Student: What chemical problem does this site pose? The target is an HPt domain-containing protein from unclassified Sphingobium, and the binder is an antibody Fv.

Tutor: The site is a helical surface where leucines, alanines and a methionine lie among several arginines, with an aspartate to one side. A binder has to cover the greasy parts while giving the positive charges suitable partners. The structures and the effects on binding discussed here all come from computation, and no experiment has tested them.

Student: Here are the sequences, with each chain numbered sequentially as shown.

Target: MTGVDVRLEQLRLRFLARCQADLVNIRNPSLPMEDLQKIAHRIAGMAGTVGLGTLGDAAFALDQEFRHGKEGHAAQRVLAERFADALEITLERHSPKA

Starting design, the first baseline: VH: QVQLQESGPGLVKPSETLSLTCTVSGGSISGDLTDWGWIRQPPGKGLEWIGSINSDGNADYNPSLKSRVTISVDTSKNQFSLKMNSMTAADTAVYYCAREGWLEVEGPLIEVFFAFDYWGQGTLVTVSS VL: QSALTQPPSVSGAPGQRVAISCTGSSANIGPANDLHWYQQLPRTAPKLLIYGDSNRPSGVPDRFSGSQSGTSASLVITGLQPEDEADYFCQSFDTNLGRTVFGTGTKVTVL

Modelled complex:
Amino acid sequence: MTGVDVRLEQLRLRFLARCQADLVNIRNPSLPMEDLQKIAHRIAGMAGTVGLGTLGDAAFALDQEFRHGKEGHAAQRVLAERFADALEITLERHSPKA
Amino acid sequence: QVQLQESGPGLVKPSETLSLTCTVSGGSISGDLTDWGWIRQPPGKGLEWIGSINSDGNADYNPSLKSRVTISVDTSKNQFSLKMNSMTAADTAVYYCAREGWLEVEGPLIEVFFAFDYWGQGTLVTVSS
Amino acid sequence: QSALTQPPSVSGAPGQRVAISCTGSSANIGPANDLHWYQQLPRTAPKLLIYGDSNRPSGVPDRFSGSQSGTSASLVITGLQPEDEADYFCQSFDTNLGRTVFGTGTKVTVL
Repeated sequence: MTGVDVRLEQLRLRFLARCQADLVNIRNPSLPMEDLQKIAHRIAGMAGTVGLGTLGDAAFALDQEFRHGKEGHAAQRVLAERFADALEITLERHSPKA
Repeated sequence: QVQLQESGPGLVKPSETLSLTCTVSGGSISGDLTDWGWIRQPPGKGLEWIGSINSDGNADYNPSLKSRVTISVDTSKNQFSLKMNSMTAADTAVYYCAREGWLEVEGPLIEVFFAFDYWGQGTLVTVSS
Repeated sequence: QSALTQPPSVSGAPGQRVAISCTGSSANIGPANDLHWYQQLPRTAPKLLIYGDSNRPSGVPDRFSGSQSGTSASLVITGLQPEDEADYFCQSFDTNLGRTVFGTGTKVTVL
């Protein structure tokens, strides 16, 4: 049986499919901040494991700002935009072509 | 609706190979992101994941069983199979096939999860002389 | 050894509340590791009861609820009924091992 790399590809595909729904949610202007935090927290926990470290870093930064909130709402908005952009770029890079 | 049915012998002699087939109906085994799993349960005991396979034939196995287990898929027959070598009395169990499928939650948020949402009825395999 | 530990049994009288714990590690219970629960009625196949920590499939009564905190998860049954007598298993994906893990199982007895 092949090593960890083959299993991580399967795991990454499932993670990215879930991220498709996450991007739709994040782009909804009515999304409550607590739901955005939940999404960021979940992605921060998994993205590094599946080899998506840049996405993971953006999610982690937003999650930490929500949890430790020293810089306030302006920082949350900047980090949320960076997170959404990182997520969109990641999905575009790994989307199957039509 | 998707249905799964295990088939194969109910009695296997020690040291011989178990061969089971799961037939999927009401849906196609050829789907992205879906895994097809084998799970067993010794009488009166818990569930043990044996392994899973996707429609591309990429399988993953429980390390404690990996040396003697092979899972395969035949998309043309809409089936996947389990072979387990060197059976012993400790392998006596009910063997289940199951689908690990995509689940969406409707609501203000769109959430997606993967869980074993369809199970076969199970087949008892006894290892005895 | 199972990576997800559950009490072997819990019991309650009809109408009471019971809770079943599922204890793991940061590799299998956490923000990236959604946890599922399965009900196995006597002599039947397991059935998905709760998925993604707290979601109920169609047909599962709202007296079943799930939650997750830290490296533990909980299934709560309120208004316990005789038909709830069954085995209950948690299940997650372990990110260190890259595979599916089932909990040790809990037998619920209705007194």

Student: The first variant carries VH F114T, in CDR-H3. Phe114 packs against the target's Arg14. What does threonine do there?

Tutor: The variant is predicted to impair binding, so the baseline stands. Thr114 has no reliably placed contact with the target. Threonine is much smaller and lacks the aromatic ring, which probably leaves Arg14 less well covered.

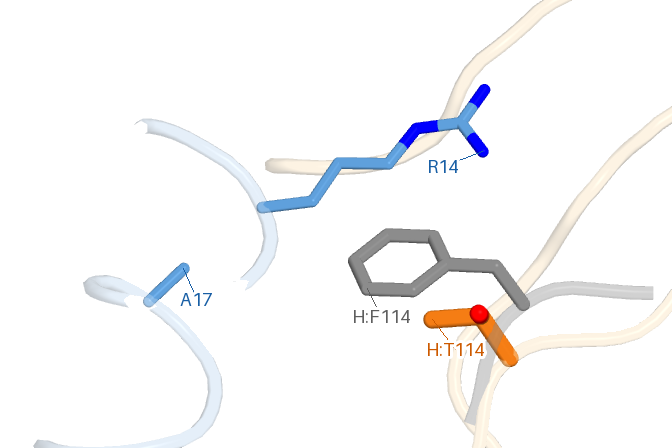
Close-up of VH F114T, with the old side chain gray, the new one orange, and the target's Arg14 and Ala17 blue. Throughout, dashed lines are the polar contacts of just the one model drawn; the discussion ignores those that don't recur across predictions.

Student: Next come two VL mutations together: A32G in CDR-L1 and G98L in CDR-L3. Ala32 packs on the target's Gly45 and Met46, while Gly98 offers a backbone hydrogen bond to the target's Arg7.

Tutor: By the score this variant is superior, and it becomes the baseline. Gly32 now only grazes the target's Arg18, Arg42 and Met46, and Leu98 lies lightly against Val4, Arg7 and Leu8. Nearby, VL Asn33 gains packing on Met46. Leucine plausibly adds greasy surface that glycine lacks, but the pair can't be separated.

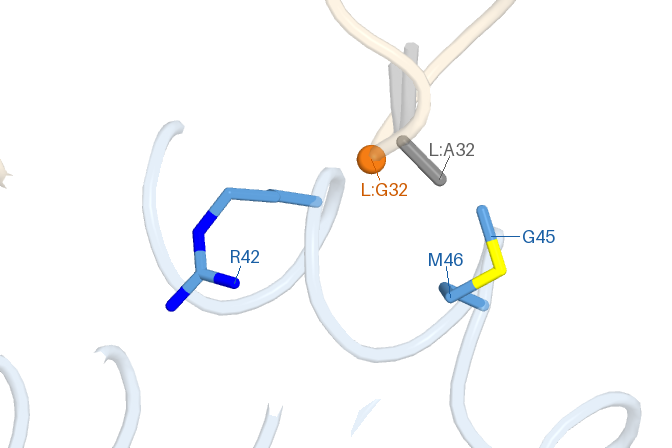
Close-up of VL A32G beside the target's Arg42, Gly45 and Met46.

Student: Now VL R99F, also in CDR-L3. Arg99 makes only slight contact with the target's Arg7. Does an aromatic ring change anything?

Tutor: Predicted binding is essentially unchanged, and the baseline stays. Phe99 settles into no lasting contact with the target. The position seems too marginal for its side chain to matter much.

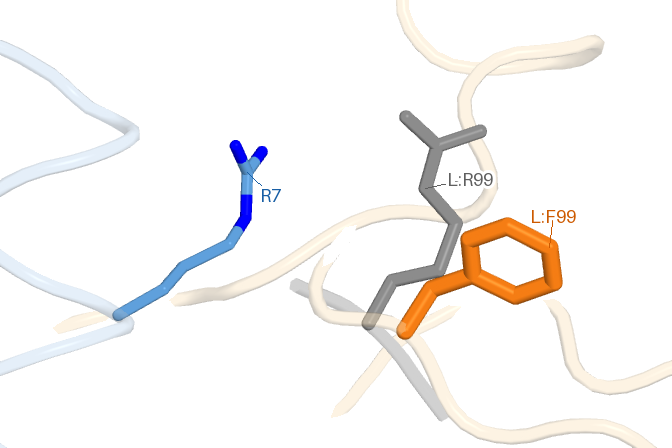
Close-up of VL R99F near the target's Arg7.

Student: Two neighbours in CDR-H3 change next: VH I110K and E111Y. Ile110 packs on the target's Ala21 and its backbone hydrogen-bonds to Asn25; Glu111 forms a salt bridge with the target's Lys38.

Tutor: This variant is predicted to improve binding, and both mutations enter the baseline. Lys110 keeps both of Ile110's contacts. Tyr111 gives up the salt bridge but packs on the target's Asp35 and hydrogen-bonds to it. Tyrosine may suit that spot because it can hydrogen-bond to an acid without bringing a negative charge of its own. The whole pose also shifts, so neither mutation earns the credit alone.

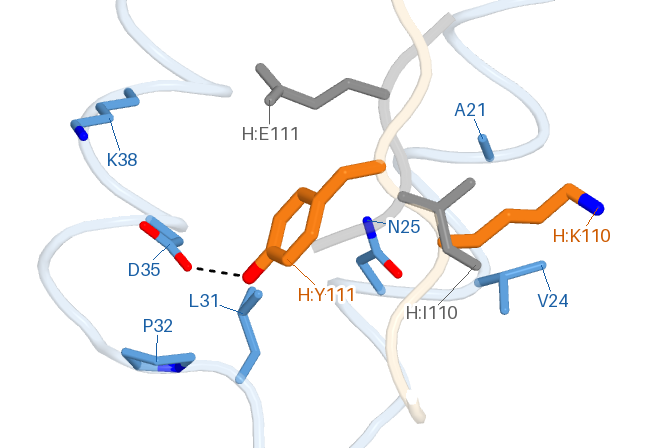
Close-up of VH I110K and E111Y with the target's Ala21, Val24, Asn25, Leu31, Pro32, Asp35 and Lys38.

Student: The next variant has one mutation, VH D35E in CDR-H1. Asp35 of VH packs on the target's Arg14, forms a salt bridge with it, and hydrogen-bonds to Gln10. Glutamate keeps the charge and adds length.

Tutor: The longer acid is predicted to boost binding, and it joins the baseline. Yet the model shows Glu35 only packing on Arg14, with the salt bridge and the Gln10 hydrogen bond gone. The contacts don't explain the gain.

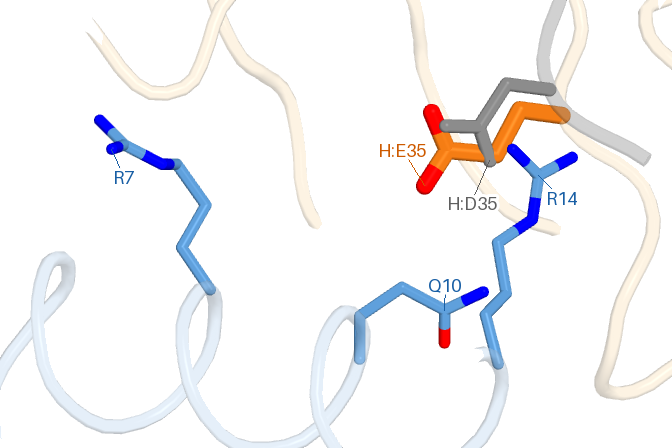
Close-up of VH D35E with the target's Arg7, Gln10 and Arg14.

Student: Then VH G31I, in CDR-H1, is paired with VL F93L, in CDR-L3. Gly31 has no lasting contact with the target, and Phe93 packs on the target's Leu11.

Tutor: The score barely separates this variant from the baseline, which stays. Ile31 still finds no lasting contact, and Leu93 still packs on Leu11. Elsewhere, VH Glu35 gains a salt bridge with the target's Arg7, while VH Leu33 loses its packing on Ala17. Such gains and losses may roughly cancel.

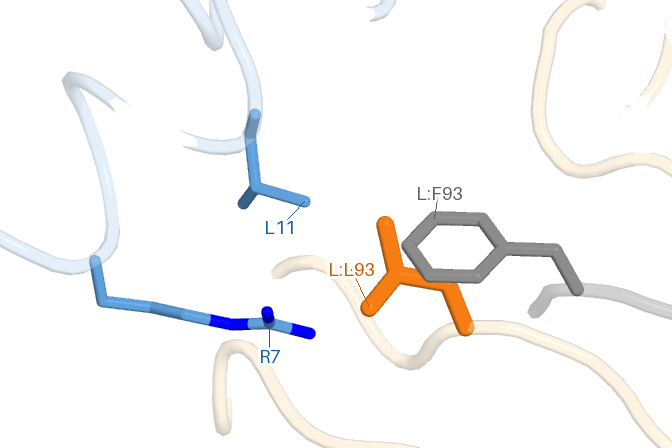
Close-up of VL F93L with the target's Arg7 and Leu11.

Student: VL F93L returns, this time with VH D32R in CDR-H1 and VH W102M in CDR-H3. Asp32 has no lasting contact with the target, Trp102 packs on the target's Ala17, and Phe93 again sits on Leu11.

Tutor: This trio is superior by the score, and all three mutations are carried forward. Arg32 now packs on the target's Leu13, Met102 loses contact with the target, and Leu93 keeps Leu11. VH Glu35 again pairs with Arg7, and Tyr111 reaches the target's Ile39. The hydrocarbon part of arginine's long side chain may help cover Leu13, but the mutations arrive together, so their shares are unknown.

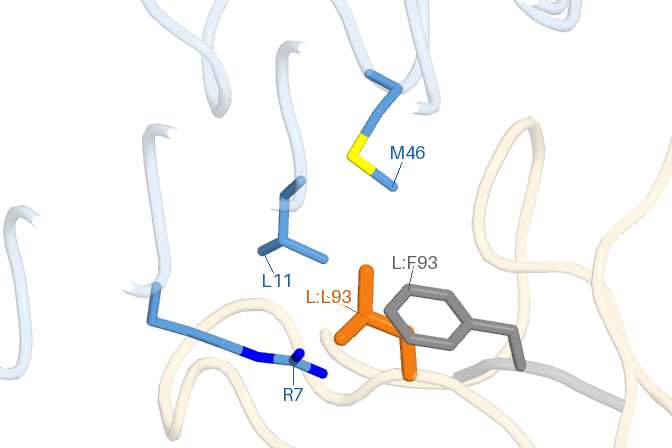
Close-up of VL F93L with the target's Arg7, Leu11 and Met46.

Student: From that baseline, VH D60N in CDR-H2 is combined with VL T95I in CDR-L3. Asp60 packs on the target's Arg7 and forms a salt bridge with it; Thr95 packs on the target's Met46 and Thr49.

Tutor: No real change is predicted, so the baseline stays. Asn60 keeps the packing on Arg7 but not the salt bridge, and Ile95 keeps Met46 but not Thr49. Perhaps the surviving packing is enough at both positions.

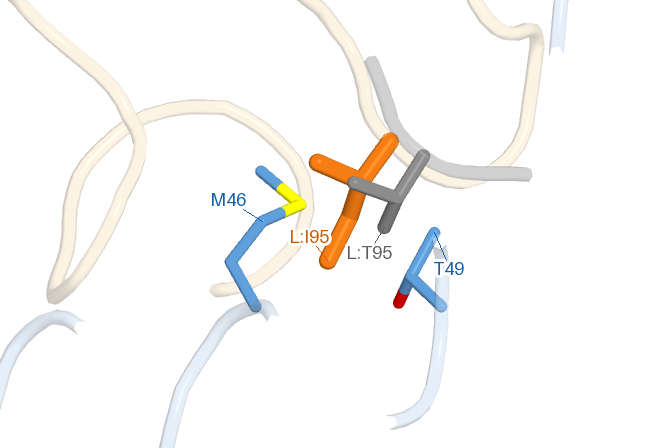
Close-up of VL T95I with the target's Met46 and Thr49.

Student: Can we look at VH D60N by itself? The starting contacts are the same: packing and a salt bridge, both with the target's Arg7.

Tutor: Alone, it leaves predicted binding about level, and the baseline is kept. Asn60 still packs on Arg7 without the salt bridge. Since VH Glu35 also pairs with Arg7 in the baseline, the charge at position 60 may be partly redundant.

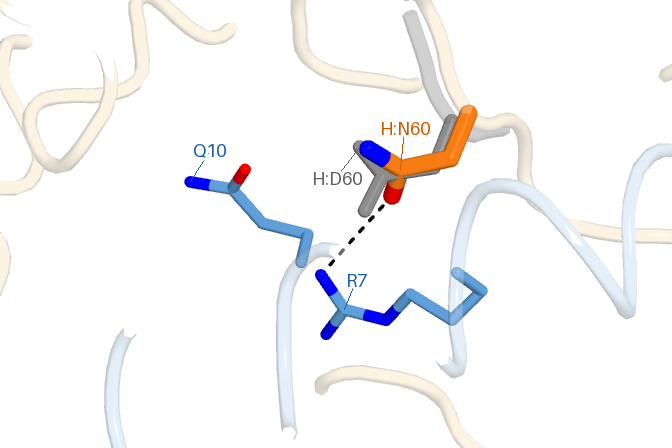
Close-up of VH D60N with the target's Arg7 and Gln10.

Student: Back to CDR-H3, with VH K110W and V112T. Lys110 packs on the target's Ala21 and Val24, and its backbone hydrogen-bonds to Asn25. Val112 packs on the target's Arg18 and Ala21, with a backbone hydrogen bond to Arg18.

Tutor: This variant is predicted to impair binding severely, and the baseline stands. Trp110 retains all of Lys110's contacts, whereas Thr112 keeps only the backbone hydrogen bond. Around them, Leu109 loses the target's Asp35, Tyr111 loses Ile39 and Phe113 loses Arg18. Bulky tryptophan may disturb the loop, though the pair can't show which mutation does the harm.

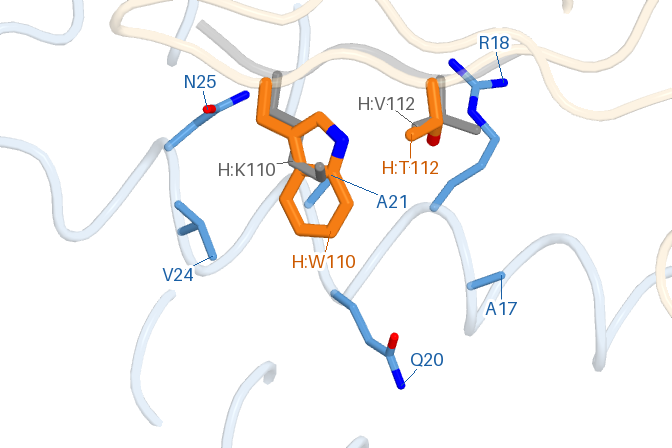
Close-up of VH K110W and V112T with the target's Ala17, Arg18, Gln20, Ala21, Val24 and Asn25.

Student: And VL T95I alone? Thr95 packs on the target's Met46 and Thr49.

Tutor: Predicted binding again holds steady, with no change of baseline. Ile95 stays on Met46 and lets go of Thr49. Both side chains are of modest size, which may be why either is tolerated.

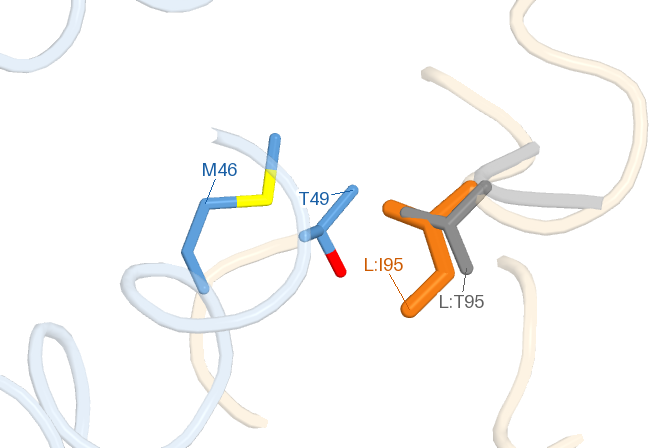
Close-up of VL T95I on its own, with the target's Met46 and Thr49.

Student: Three VH mutations come next: L33Q in CDR-H1, with Y111L and F113V in CDR-H3. Leu33 packs on the target's Leu13, Arg14 and Ala17, and its backbone hydrogen-bonds to Arg14. Tyr111 hydrogen-bonds to the target's Asp35 and packs on Ile39, while Phe113 packs on Arg18.

Tutor: Together they are predicted to diminish binding, so the baseline remains. Gln33 loses only the packing on Arg14. Leu111 moves to the target's Arg42, leaving Asp35 and Ile39, and Val113 merely skims Arg42. Leucine can't replace tyrosine's side-chain hydrogen bond, which may be part of the cost, but the three effects are not separated.

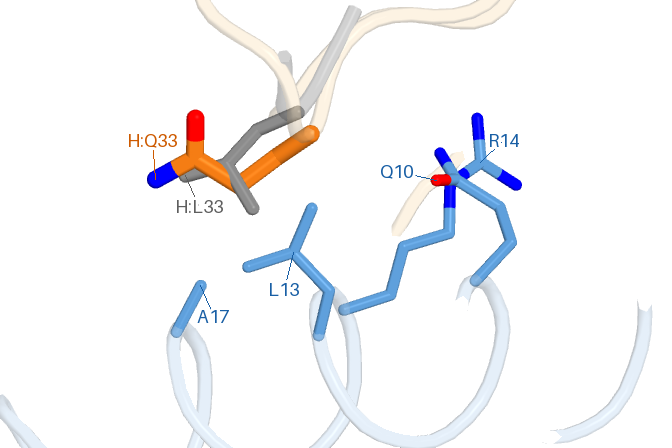
Close-up of VH L33Q with the target's Gln10, Leu13, Arg14 and Ala17.

Student: What about VH N54L in CDR-H2 with VL L98Q in CDR-L3? Asn54 just brushes the target's Gln10. Leu98 packs on the target's Leu8 and Leu11, with a backbone hydrogen bond to Arg7.

Tutor: The variant is inferior by the score, and the baseline holds. Leu54 gains packing on Gln10. Gln98 keeps the backbone hydrogen bond and packs on Arg7, but leaves both leucines. A polar side chain probably suits that greasy pair less well, though N54L could contribute too.

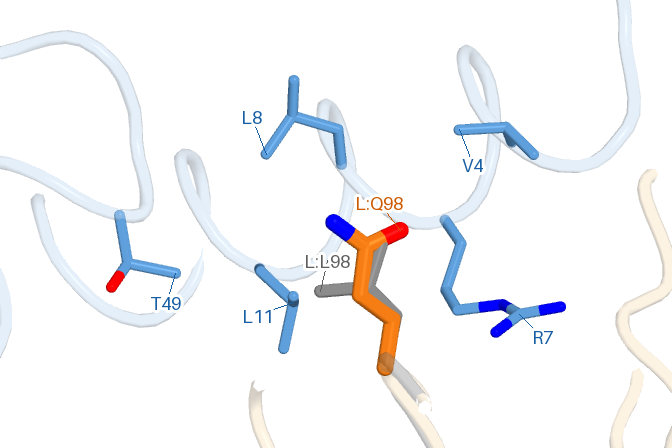
Close-up of VL L98Q with the target's Val4, Arg7, Leu8, Leu11 and Thr49.

Student: Another CDR-H3 trio: VH L109H, Y111R and F113W. Leu109 packs on the target's Asn25, Leu31 and Asp35. Tyr111 and Phe113 have the contacts we just covered, with Asp35 and Ile39, and with Arg18.

Tutor: A large loss is predicted, and the baseline is unchanged. His109 packs on the target's Ser30 and Leu31 but loses Asn25 and Asp35. Arg111 forms a salt bridge with Asp35 yet drops Ile39, and Trp113 only skirts Arg18. The new charge pair evidently doesn't make up for the rest, perhaps because greasy packing is lost.

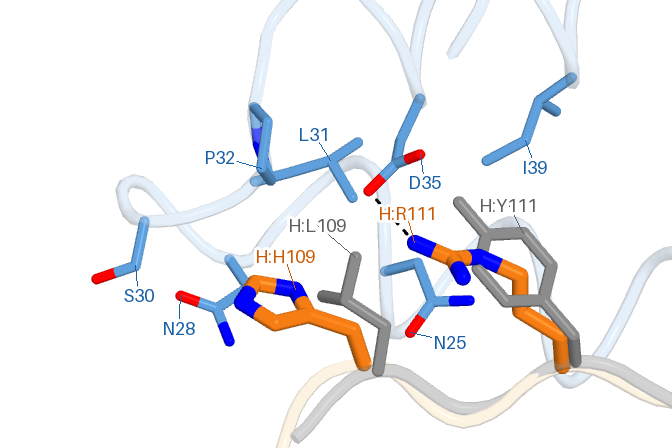
Close-up of VH L109H and Y111R with the target's Asn25, Asn28, Ser30, Leu31, Pro32, Asp35 and Ile39.

Student: The last variant joins VH G31I and D60N. Gly31 has no lasting contact with the target; Asp60 has its packing and salt bridge with Arg7.

Tutor: It scores about level with the baseline, which therefore stays. Ile31 remains without lasting contact, and Asn60 keeps only the packing on Arg7. VH Leu33 also loses Ala17, so the contacts alone don't say why the score holds.

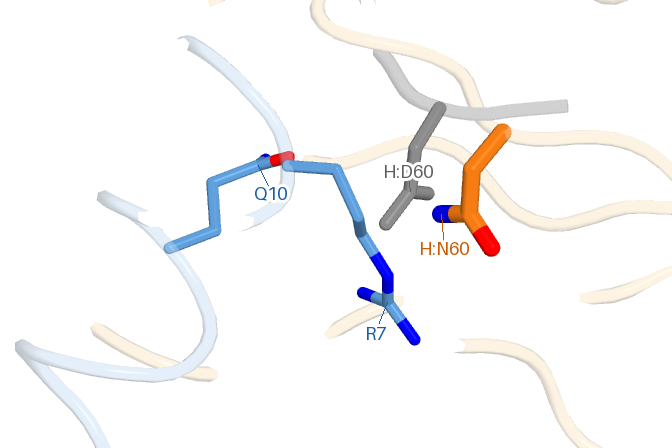
Close-up of VH D60N, from the variant shared with G31I, with the target's Arg7 and Gln10.

Student: So which design finishes on top?

Tutor: The baseline set by VH D32R and W102M with VL F93L. It also carries VH D35E, I110K and E111Y, and VL A32G and G98L. It is predicted to bind far better than the start, though whether it truly binds is unknown.

Final design: VH: QVQLQESGPGLVKPSETLSLTCTVSGGSISGRLTEWGWIRQPPGKGLEWIGSINSDGNADYNPSLKSRVTISVDTSKNQFSLKMNSMTAADTAVYYCAREGMLEVEGPLKYVFFAFDYWGQGTLVTVSS VL: QSALTQPPSVSGAPGQRVAISCTGSSANIGPGNDLHWYQQLPRTAPKLLIYGDSNRPSGVPDRFSGSQSGTSASLVITGLQPEDEADYFCQSLDTNLLRTVFGTGTKVTVL

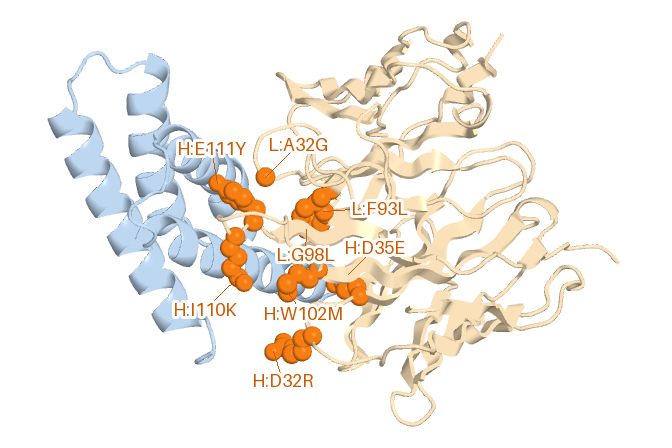
The whole final complex, with the target pale blue, the binder pale orange, and the side chains that differ from the start as orange spheres.

Student: What, then, does this target want from a binder?

Tutor: The predictions favor a mostly greasy CDR-H3 with a few polar groups. Position 114 of VH wants phenylalanine over threonine, to cover the target's Arg14; that mutation was tested alone. Tyrosine at 111 looks suitable beside the target's Asp35 and Ile39, and leucine at 109, valine at 112 and phenylalanine at 113 are sensible to keep. Their replacements fare badly, but only in combinations, so the evidence for each is shared.

In CDR-H1, glutamate at VH 35 is favored over aspartate among the target's arginines, even though the contacts don't explain why. Leucine at VH 33 is a reasonable choice against Leu13 and Ala17, and arginine at VH 32 is acceptable; both rest on grouped mutations.

On VL, position 98 appears to want leucine near the target's Leu8 and Leu11, again from paired changes. Position 93 accepts phenylalanine or leucine against Leu11, and 95 accepts threonine or isoleucine against Met46. VH 60 tolerates aspartate or asparagine, and VL 99 seems to matter little.

What to avoid is trading greasy CDR-H3 contacts for polar or charged ones, or judging a mutation by one new salt bridge. Lysine at VH 110 sits in a favored design, while tryptophan there appears only in a variant predicted to be much worse, so extra bulk deserves caution.